# Minibinder variants against precorrin-2 dehydrogenase

Target, Lachnospiraceae precorrin-2 dehydrogenase (possibly a single domain): MGYFPLYTDIRHFRILMVGGGAIALRRLKTLQMFHEHITVISPSVCKEIEDMVLEGFVTWISRSYVSGDLKNFDMVLAATDDREVNHIIFLEARREKIPVNISDCKEECSFYFPSVIKDGDIVIGVTSGGADHKKTKQTADRIRSLIWNQKD

Starting minibinder, 89 residues: GLSPEELERRERERERDRRLAEAADAAYNLAEATDDVEKLERIVRLFGKAMERAARRGVKPDSPAGRYLAQKMEQLEEIYARKAKEAGL

Computed backbone of the complex, before any changes:
Amino acid sequence: MGYFPLYTDIRHFRILMVGGGAIALRRLKTLQMFHEHITVISPSVCKEIEDMVLEGFVTWISRSYVSGDLKNFDMVLAATDDREVNHIIFLEARREKIPVNISDCKEECSFYFPSVIKDGDIVIGVTSGGADHKKTKQTADRIRSLIWNQKD
Amino acid sequence: GLSPEELERRERERERDRRLAEAADAAYNLAEATDDVEKLERIVRLFGKAMERAARRGVKPDSPAGRYLAQKMEQLEEIYARKAKEAGL
């Protein structure tokens, strides 16, 4: 079947990112196009996420996730390198009925995180639902190229 | 009293100001923790950009938030100057 595309106004969502590495960074960069503040829980974060903290886009809580951290959040993204932590977040998000994206298990996701192209007010999401990452990237790049060539 | 819309706006502004103070504190802590002069320059530069964005979003220099940001920038510049001198720059 696949993932049905929805466009959601997230401007007032309280969003939690758990994890501070490359996957978390890619998701934060995409979210930054649509939102002004995200909370990150991770013992450490990469350099570019530190930059986001300095810019005021991210509030960083420098520790590991603990049960109950989802309280008062409307959406959670788990992008740790620990399968067990990611799974615990999935279970708690399901119990609390909070939309969740789990970086290392698409079956635990209640939404998929697409490749996003933003051209002014136009937003295009591209995804294969995890079936073909290379084709997804190539398709997104081709669309970006087409949009760029029409800007004159 | 204030309208519901005005109360929500004031709450968003308090939250904005709190987030800016947290960013200022984070910048200070990162600067104290490193002797890497290139990283120190980057911290000062990026926090300066954050202050510019805050001003464009309505944070006045003489507000409590504006004064706090300016105080932290001064502290960051002092840390940078000191550690750059210790590194022979």

The site combined a target helix, where Leu54 lay among Lys47, Glu50, Asp51 and Glu55, with loop residues His12, Glu36, His37 and Gly56 and the strand residue Thr59. The binder met it with helices 1 and 2. All structures and binding effects here were computed, and would need confirming by experiment.

## Binder helices 1 and 2 across the site

The first variant paired Ala27Ile in helix 1 with Arg42Tyr in helix 2, and ranked far lower than the start. Ala27 had grazed target Leu54, while Arg42 had formed a salt bridge with target Asp51. The variant could not be placed reliably on the target, and neither replacement could be blamed alone.

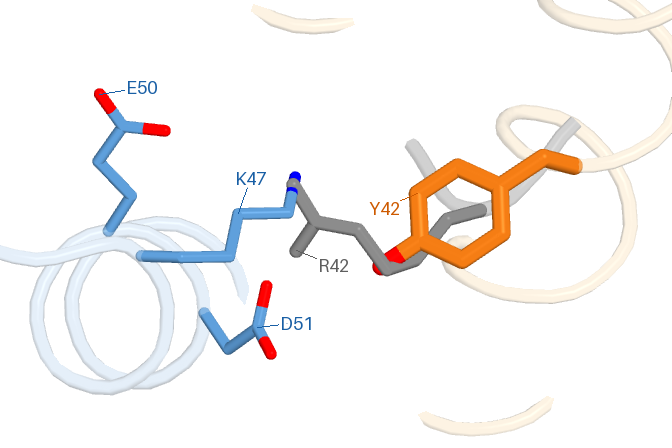
Arg42Tyr, with the old side chain in gray, the new one in orange, and target Lys47, Glu50 and Asp51 in blue. Only one of the repeated predictions is pictured each time, with dashes for its possible hydrogen bonds; the discussion ignores those that don't recur across predictions.

Ala23Leu in helix 1 with Arg53Leu in helix 2 was predicted to diminish binding greatly. Ala23 had lightly touched target Val53, Leu54 and Gly56, and Arg53 had hydrogen-bonded to the backbone of target Glu55. No dependable complex emerged. Crowding at position 23 or the loss of that bond, which a leucine side chain cannot make, may have contributed.

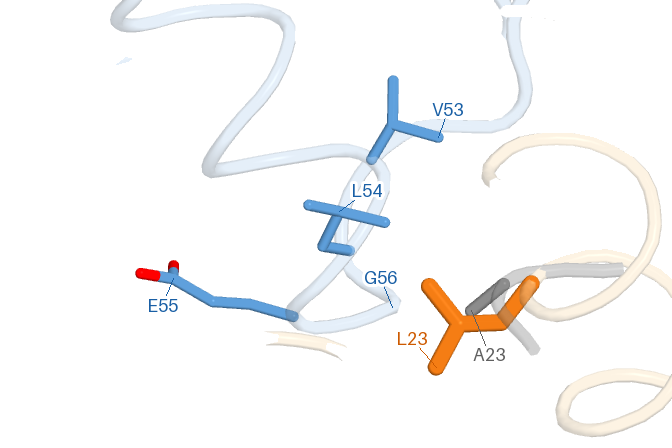
Ala23Leu beside target Val53, Leu54, Glu55 and Gly56.

A variant with Glu22Phe and Leu30Glu, both in helix 1, was expected to be a weaker binder than the start. It removed a hydrogen-bond partner of target Thr59 and put a charge where leucine had rested against target Leu54. Either change could have mattered, but the variant's placement was uncertain.

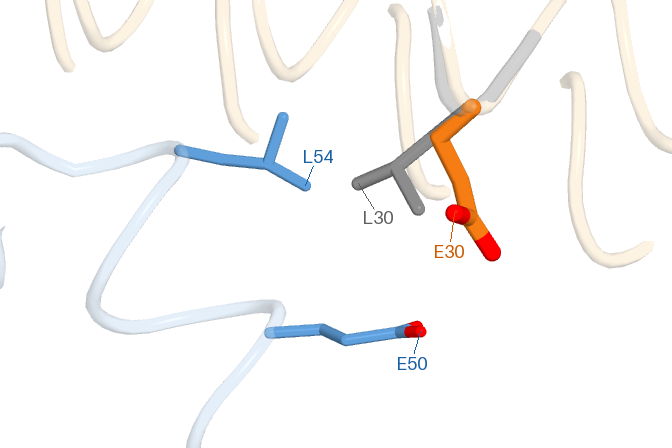
Leu30Glu near target Glu50 and Leu54, with the variant overlaid on the earlier design's pose.

Arg19Trp, in helix 1, was predicted to boost binding greatly. Arginine had both hydrogen-bonded to target His37 and lain against it. Tryptophan kept the packing, and its broad, rigid ring plausibly suited the histidine better than a flexible chain. Binder Arg12 and Arg57 also gained packing against target His12 and Glu36, respectively. This variant became the best design so far.

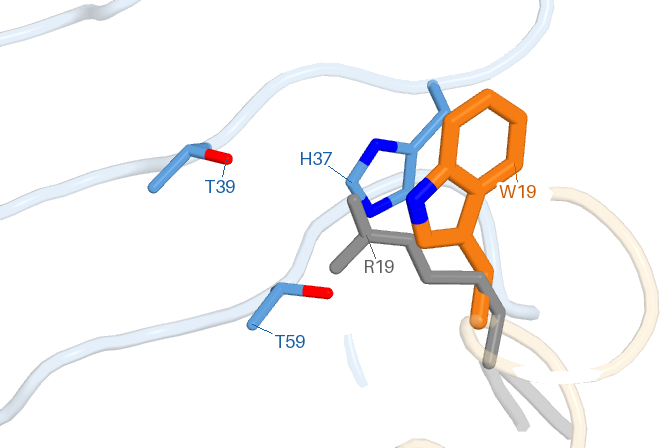
Arg19Trp with target His37, Thr39 and Thr59.

## Around target Val53 and Leu54

Ala26Ser, made in helix 1 of the Trp19 design, ranked lower. Both side chains only brushed target Val53, so the contacts did not explain the drop.

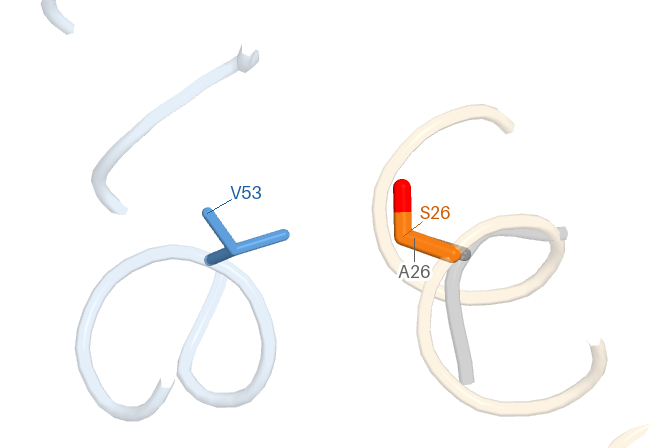
Ala26Ser next to target Val53.

The helix 2 replacement Ile43Leu was predicted to be very damaging. Isoleucine had packed against target Leu54, and with leucine the binder had no reliable position. Since both are hydrophobic and equal in size, the branching of the side chain probably mattered.

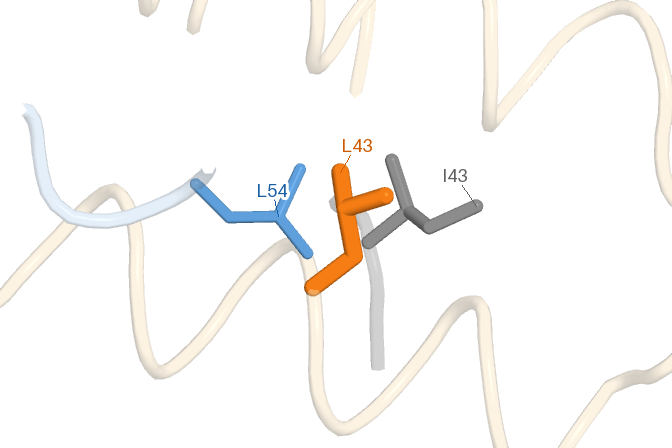
Ile43Leu next to target Leu54.

## The target loops at His12 and Glu36

Arg12His, in helix 1, was predicted to be tolerated, with about the same rank. The binder's arginine had leaned on target His12, whereas the new histidine hydrogen-bonded to target Glu36, and binder Arg57 lost its packing there. These changes may have offset each other, and Arg12 was kept.

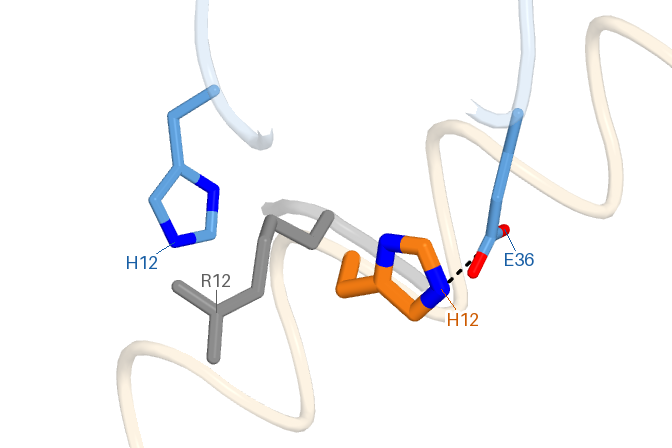
Binder replacement Arg12His with target His12 and Glu36.

Arg57Ser, in helix 2, left predicted binding essentially unchanged. Serine made no lasting target contact, giving up both arginine's packing and its salt bridge with target Glu36. That suggested the arginine brought little net benefit, as is common for exposed charge pairs competing with water. The replacement was not carried forward.

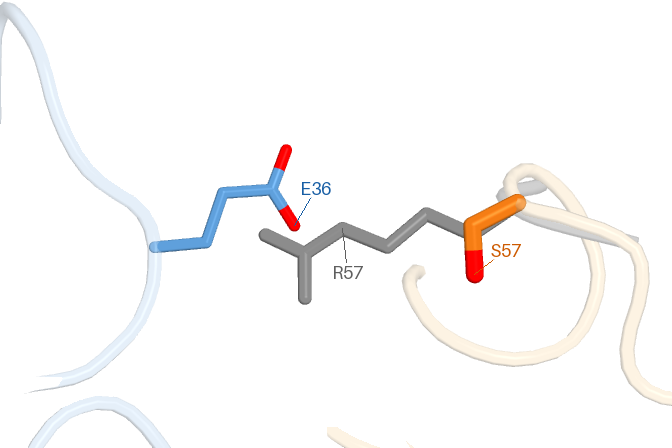
Arg57Ser beside target Glu36.

## The charged residues of the target helix

On its own, Arg42Tyr ranked lower than the best design so far. Tyrosine removed a positive charge close to target Lys47 and traded the salt bridge with target Asp51 for a hydrogen bond and packing. Binder Lys49 and Arg53 gained contacts, but Leu30 and Lys39 lost theirs with target Glu50, as did Ile43 with target Leu54. The losses along this helix may have outweighed the gains.

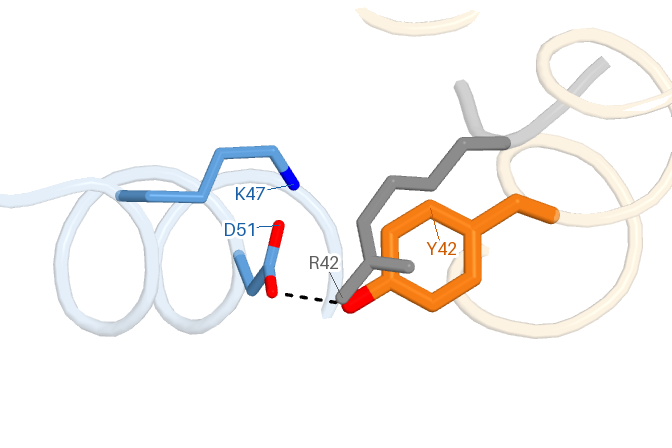
Arg42Tyr with target Lys47 and Asp51.

Together, Lys39Glu and Ala50Leu in helix 2 were expected to give a weaker binder. Reversing the charge at position 39 switched its salt bridge from target Glu50 to target Lys47, while Leu50 sat against target Glu55 as alanine had. Both positions still had partners, and the cause of the decline remained unclear.

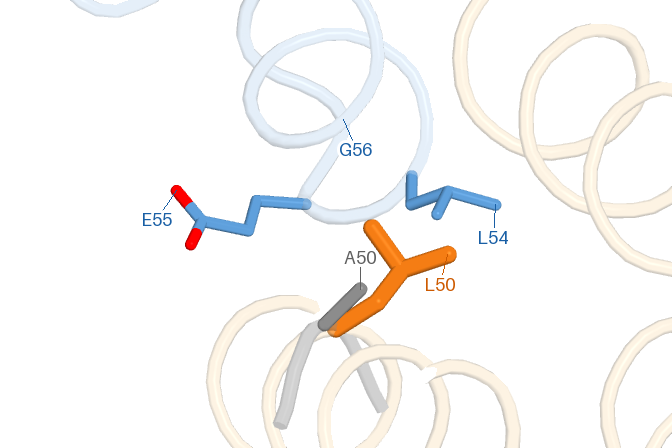
Ala50Leu near target Leu54, Glu55 and Gly56.

## The target loops and the strand at Thr59

Trp19Lys was predicted to diminish binding sharply. Lysine lay against target Thr59 instead of His37. Elsewhere in helix 1, Arg12 lost its packing with target His12, Glu22 its hydrogen bond to target Thr59, and Leu30 its packing with target Glu50. Although binder Lys49 and Arg53 gained contacts, the pattern suggested that tryptophan had helped seat helix 1.

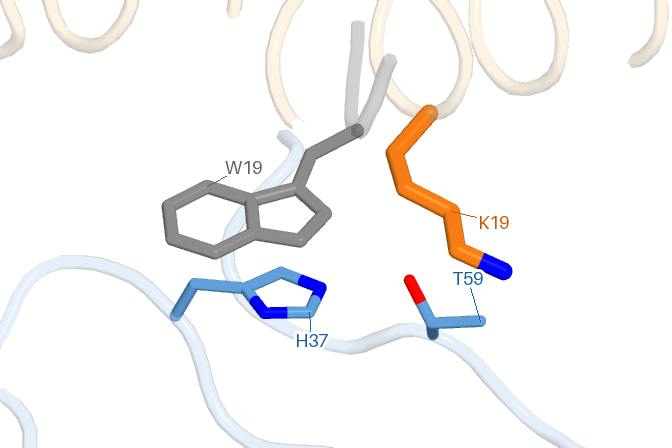
Trp19Lys with target His37 and Thr59.

With Arg12Leu, the design ranked far lower. Arginine's contact with target His12 disappeared, and leucine found no steady partner. Given that histidine had been tolerated, this position seemed to favor a polar side chain able to engage one of the target loops.

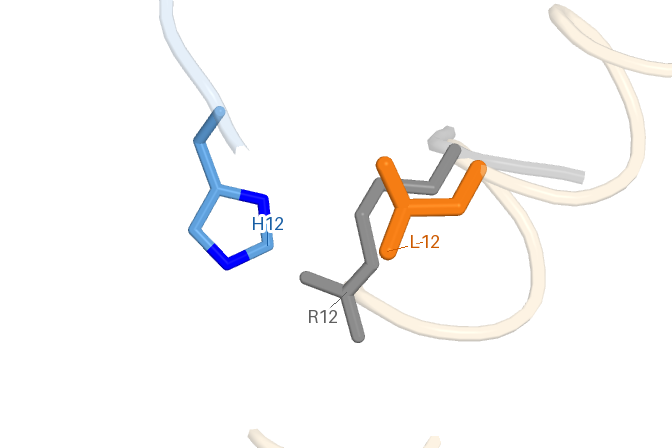
Binder replacement Arg12Leu near target His12.

Arg57Leu was predicted to be advantageous. Leucine kept the packing against target Glu36 without the salt bridge, and binder Arg53 gained both a salt bridge to that glutamate and a hydrogen bond to its backbone. Leucine may thus have supplied a surface that serine lacked while leaving the charge pairing to Arg53. It joined Trp19 in the best design so far.

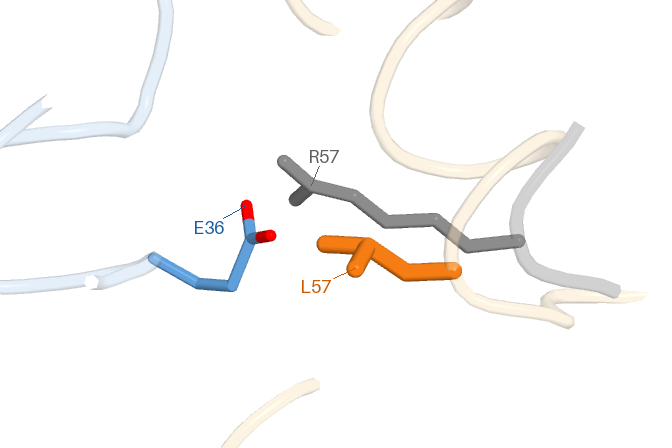
Arg57Leu beside target Glu36.

Adding Leu20Phe and Glu22Asp in helix 1 was expected to make a stronger binder. Leu20 had made no lasting target contact, but phenylalanine reached target Gly56, whose lack of a side chain can let a ring approach the backbone. The shorter Asp22 kept the hydrogen bond to target Thr59 and also packed against it, and binder Arg42 gained packing with target Lys47. Both replacements were carried forward, their separate contributions unknown.

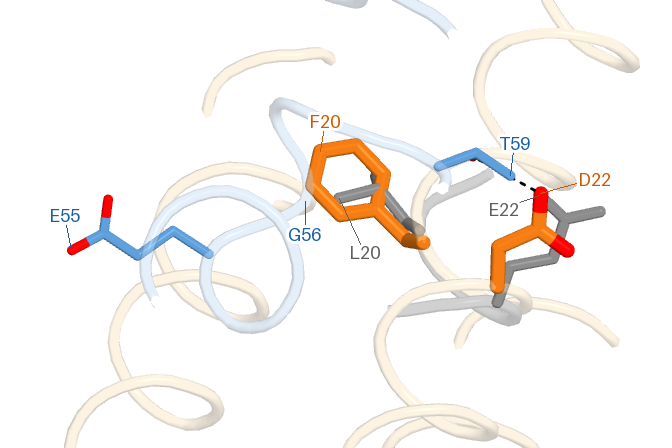
Leu20Phe and Glu22Asp with target Glu55, Gly56 and Thr59.

Trp19Ser ranked lower than this updated design, in which tryptophan had packed against target Glu36 and His37 and hydrogen-bonded to the latter. Serine preserved both kinds of contact with His37 but did not reach Glu36, again suggesting a benefit from the large ring.

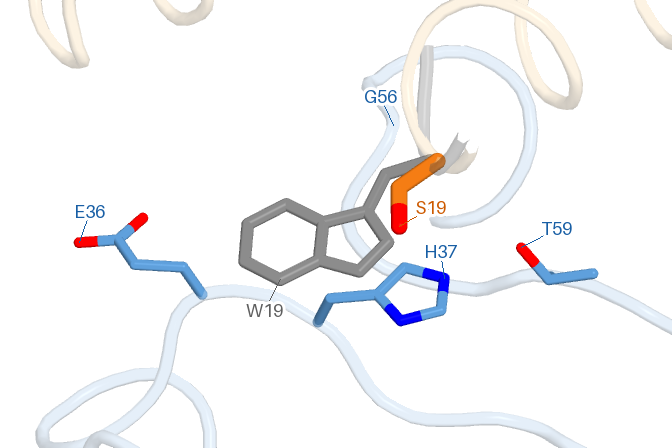
Trp19Ser among target Glu36, His37, Gly56 and Thr59.

## Side-chain size opposite the target helix

The helix 2 pair Arg42Gly and Ala50Tyr was predicted to be severely damaging. Arg42 had contacted target Lys47 and Asp51, and Ala50 had sat against target Glu55, but the variant gave no trustworthy arrangement. Glycine could have cost a salt bridge and loosened the helix, and tyrosine could have been too bulky. The two effects were not separated.

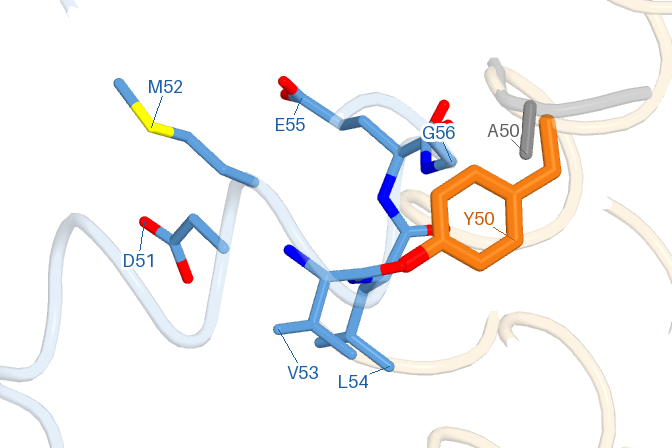
Ala50Tyr by target residues Asp51 through Gly56, with the variant overlaid on the earlier design's pose.

Ala27Met, in helix 1, was expected to yield a much weaker binder. Alanine had just reached target Leu54, whereas methionine held no steady target contact, and binder Asp22 lost its packing with target Thr59. The longer side chain may have disturbed how the helix sat, though the contacts said little about so large a drop.

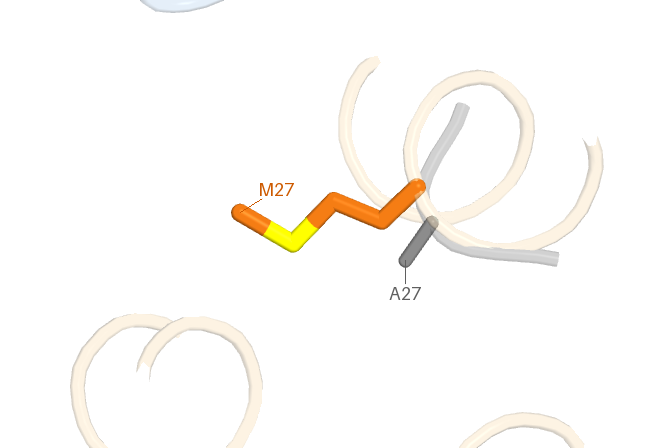
Ala27Met, with the old binder overlaid on the new pose.

## The whole interface

The best design overall carried Arg19Trp, Leu20Phe, Glu22Asp and Arg57Leu. It ranked far higher than the start, and its interface was predicted with confidence.

Final sequence: GLSPEELERRERERERDRWFADAADAAYNLAEATDDVEKLERIVRLFGKAMERAARLGVKPDSPAGRYLAQKMEQLEEIYARKAKEAGL

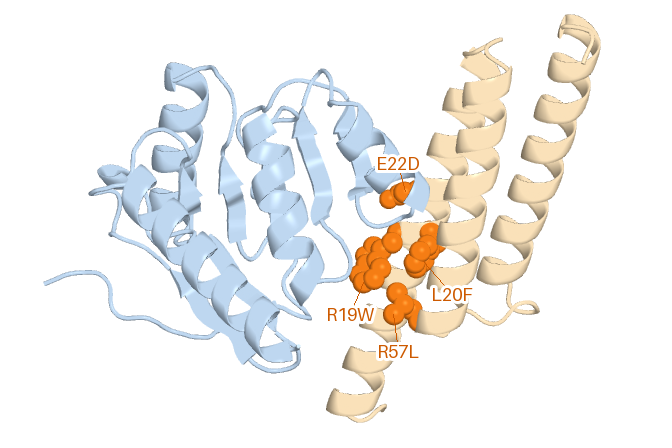
The final complex, with the target in pale blue, the binder in pale orange and side chains differing from the start as orange spheres.

At the target's loops and strand, the predictions favored a large aromatic side chain at binder position 19, with tryptophan against target Glu36 and His37. They also favored Phe20 and Asp22 as a pair, facing target Gly56 and Thr59, and nonpolar Leu57 alongside positive Arg53 at target Glu36. Arginine or histidine suited position 12.

Along the target helix, the preferred design kept hydrophobic Leu30, Ile43 and Leu46 around target Leu54, with positive Lys39 and Arg42 paired to target Glu50 and Asp51. Alanine remained at binder positions 23, 26, 27 and 50, although 23 and 50, like 30, 39 and 53, were changed only in combinations, and 46 was never varied. Among single replacements, the predictions argued against leucine at 12 or 43, lysine or serine at 19, serine at 26, methionine at 27 and tyrosine at 42.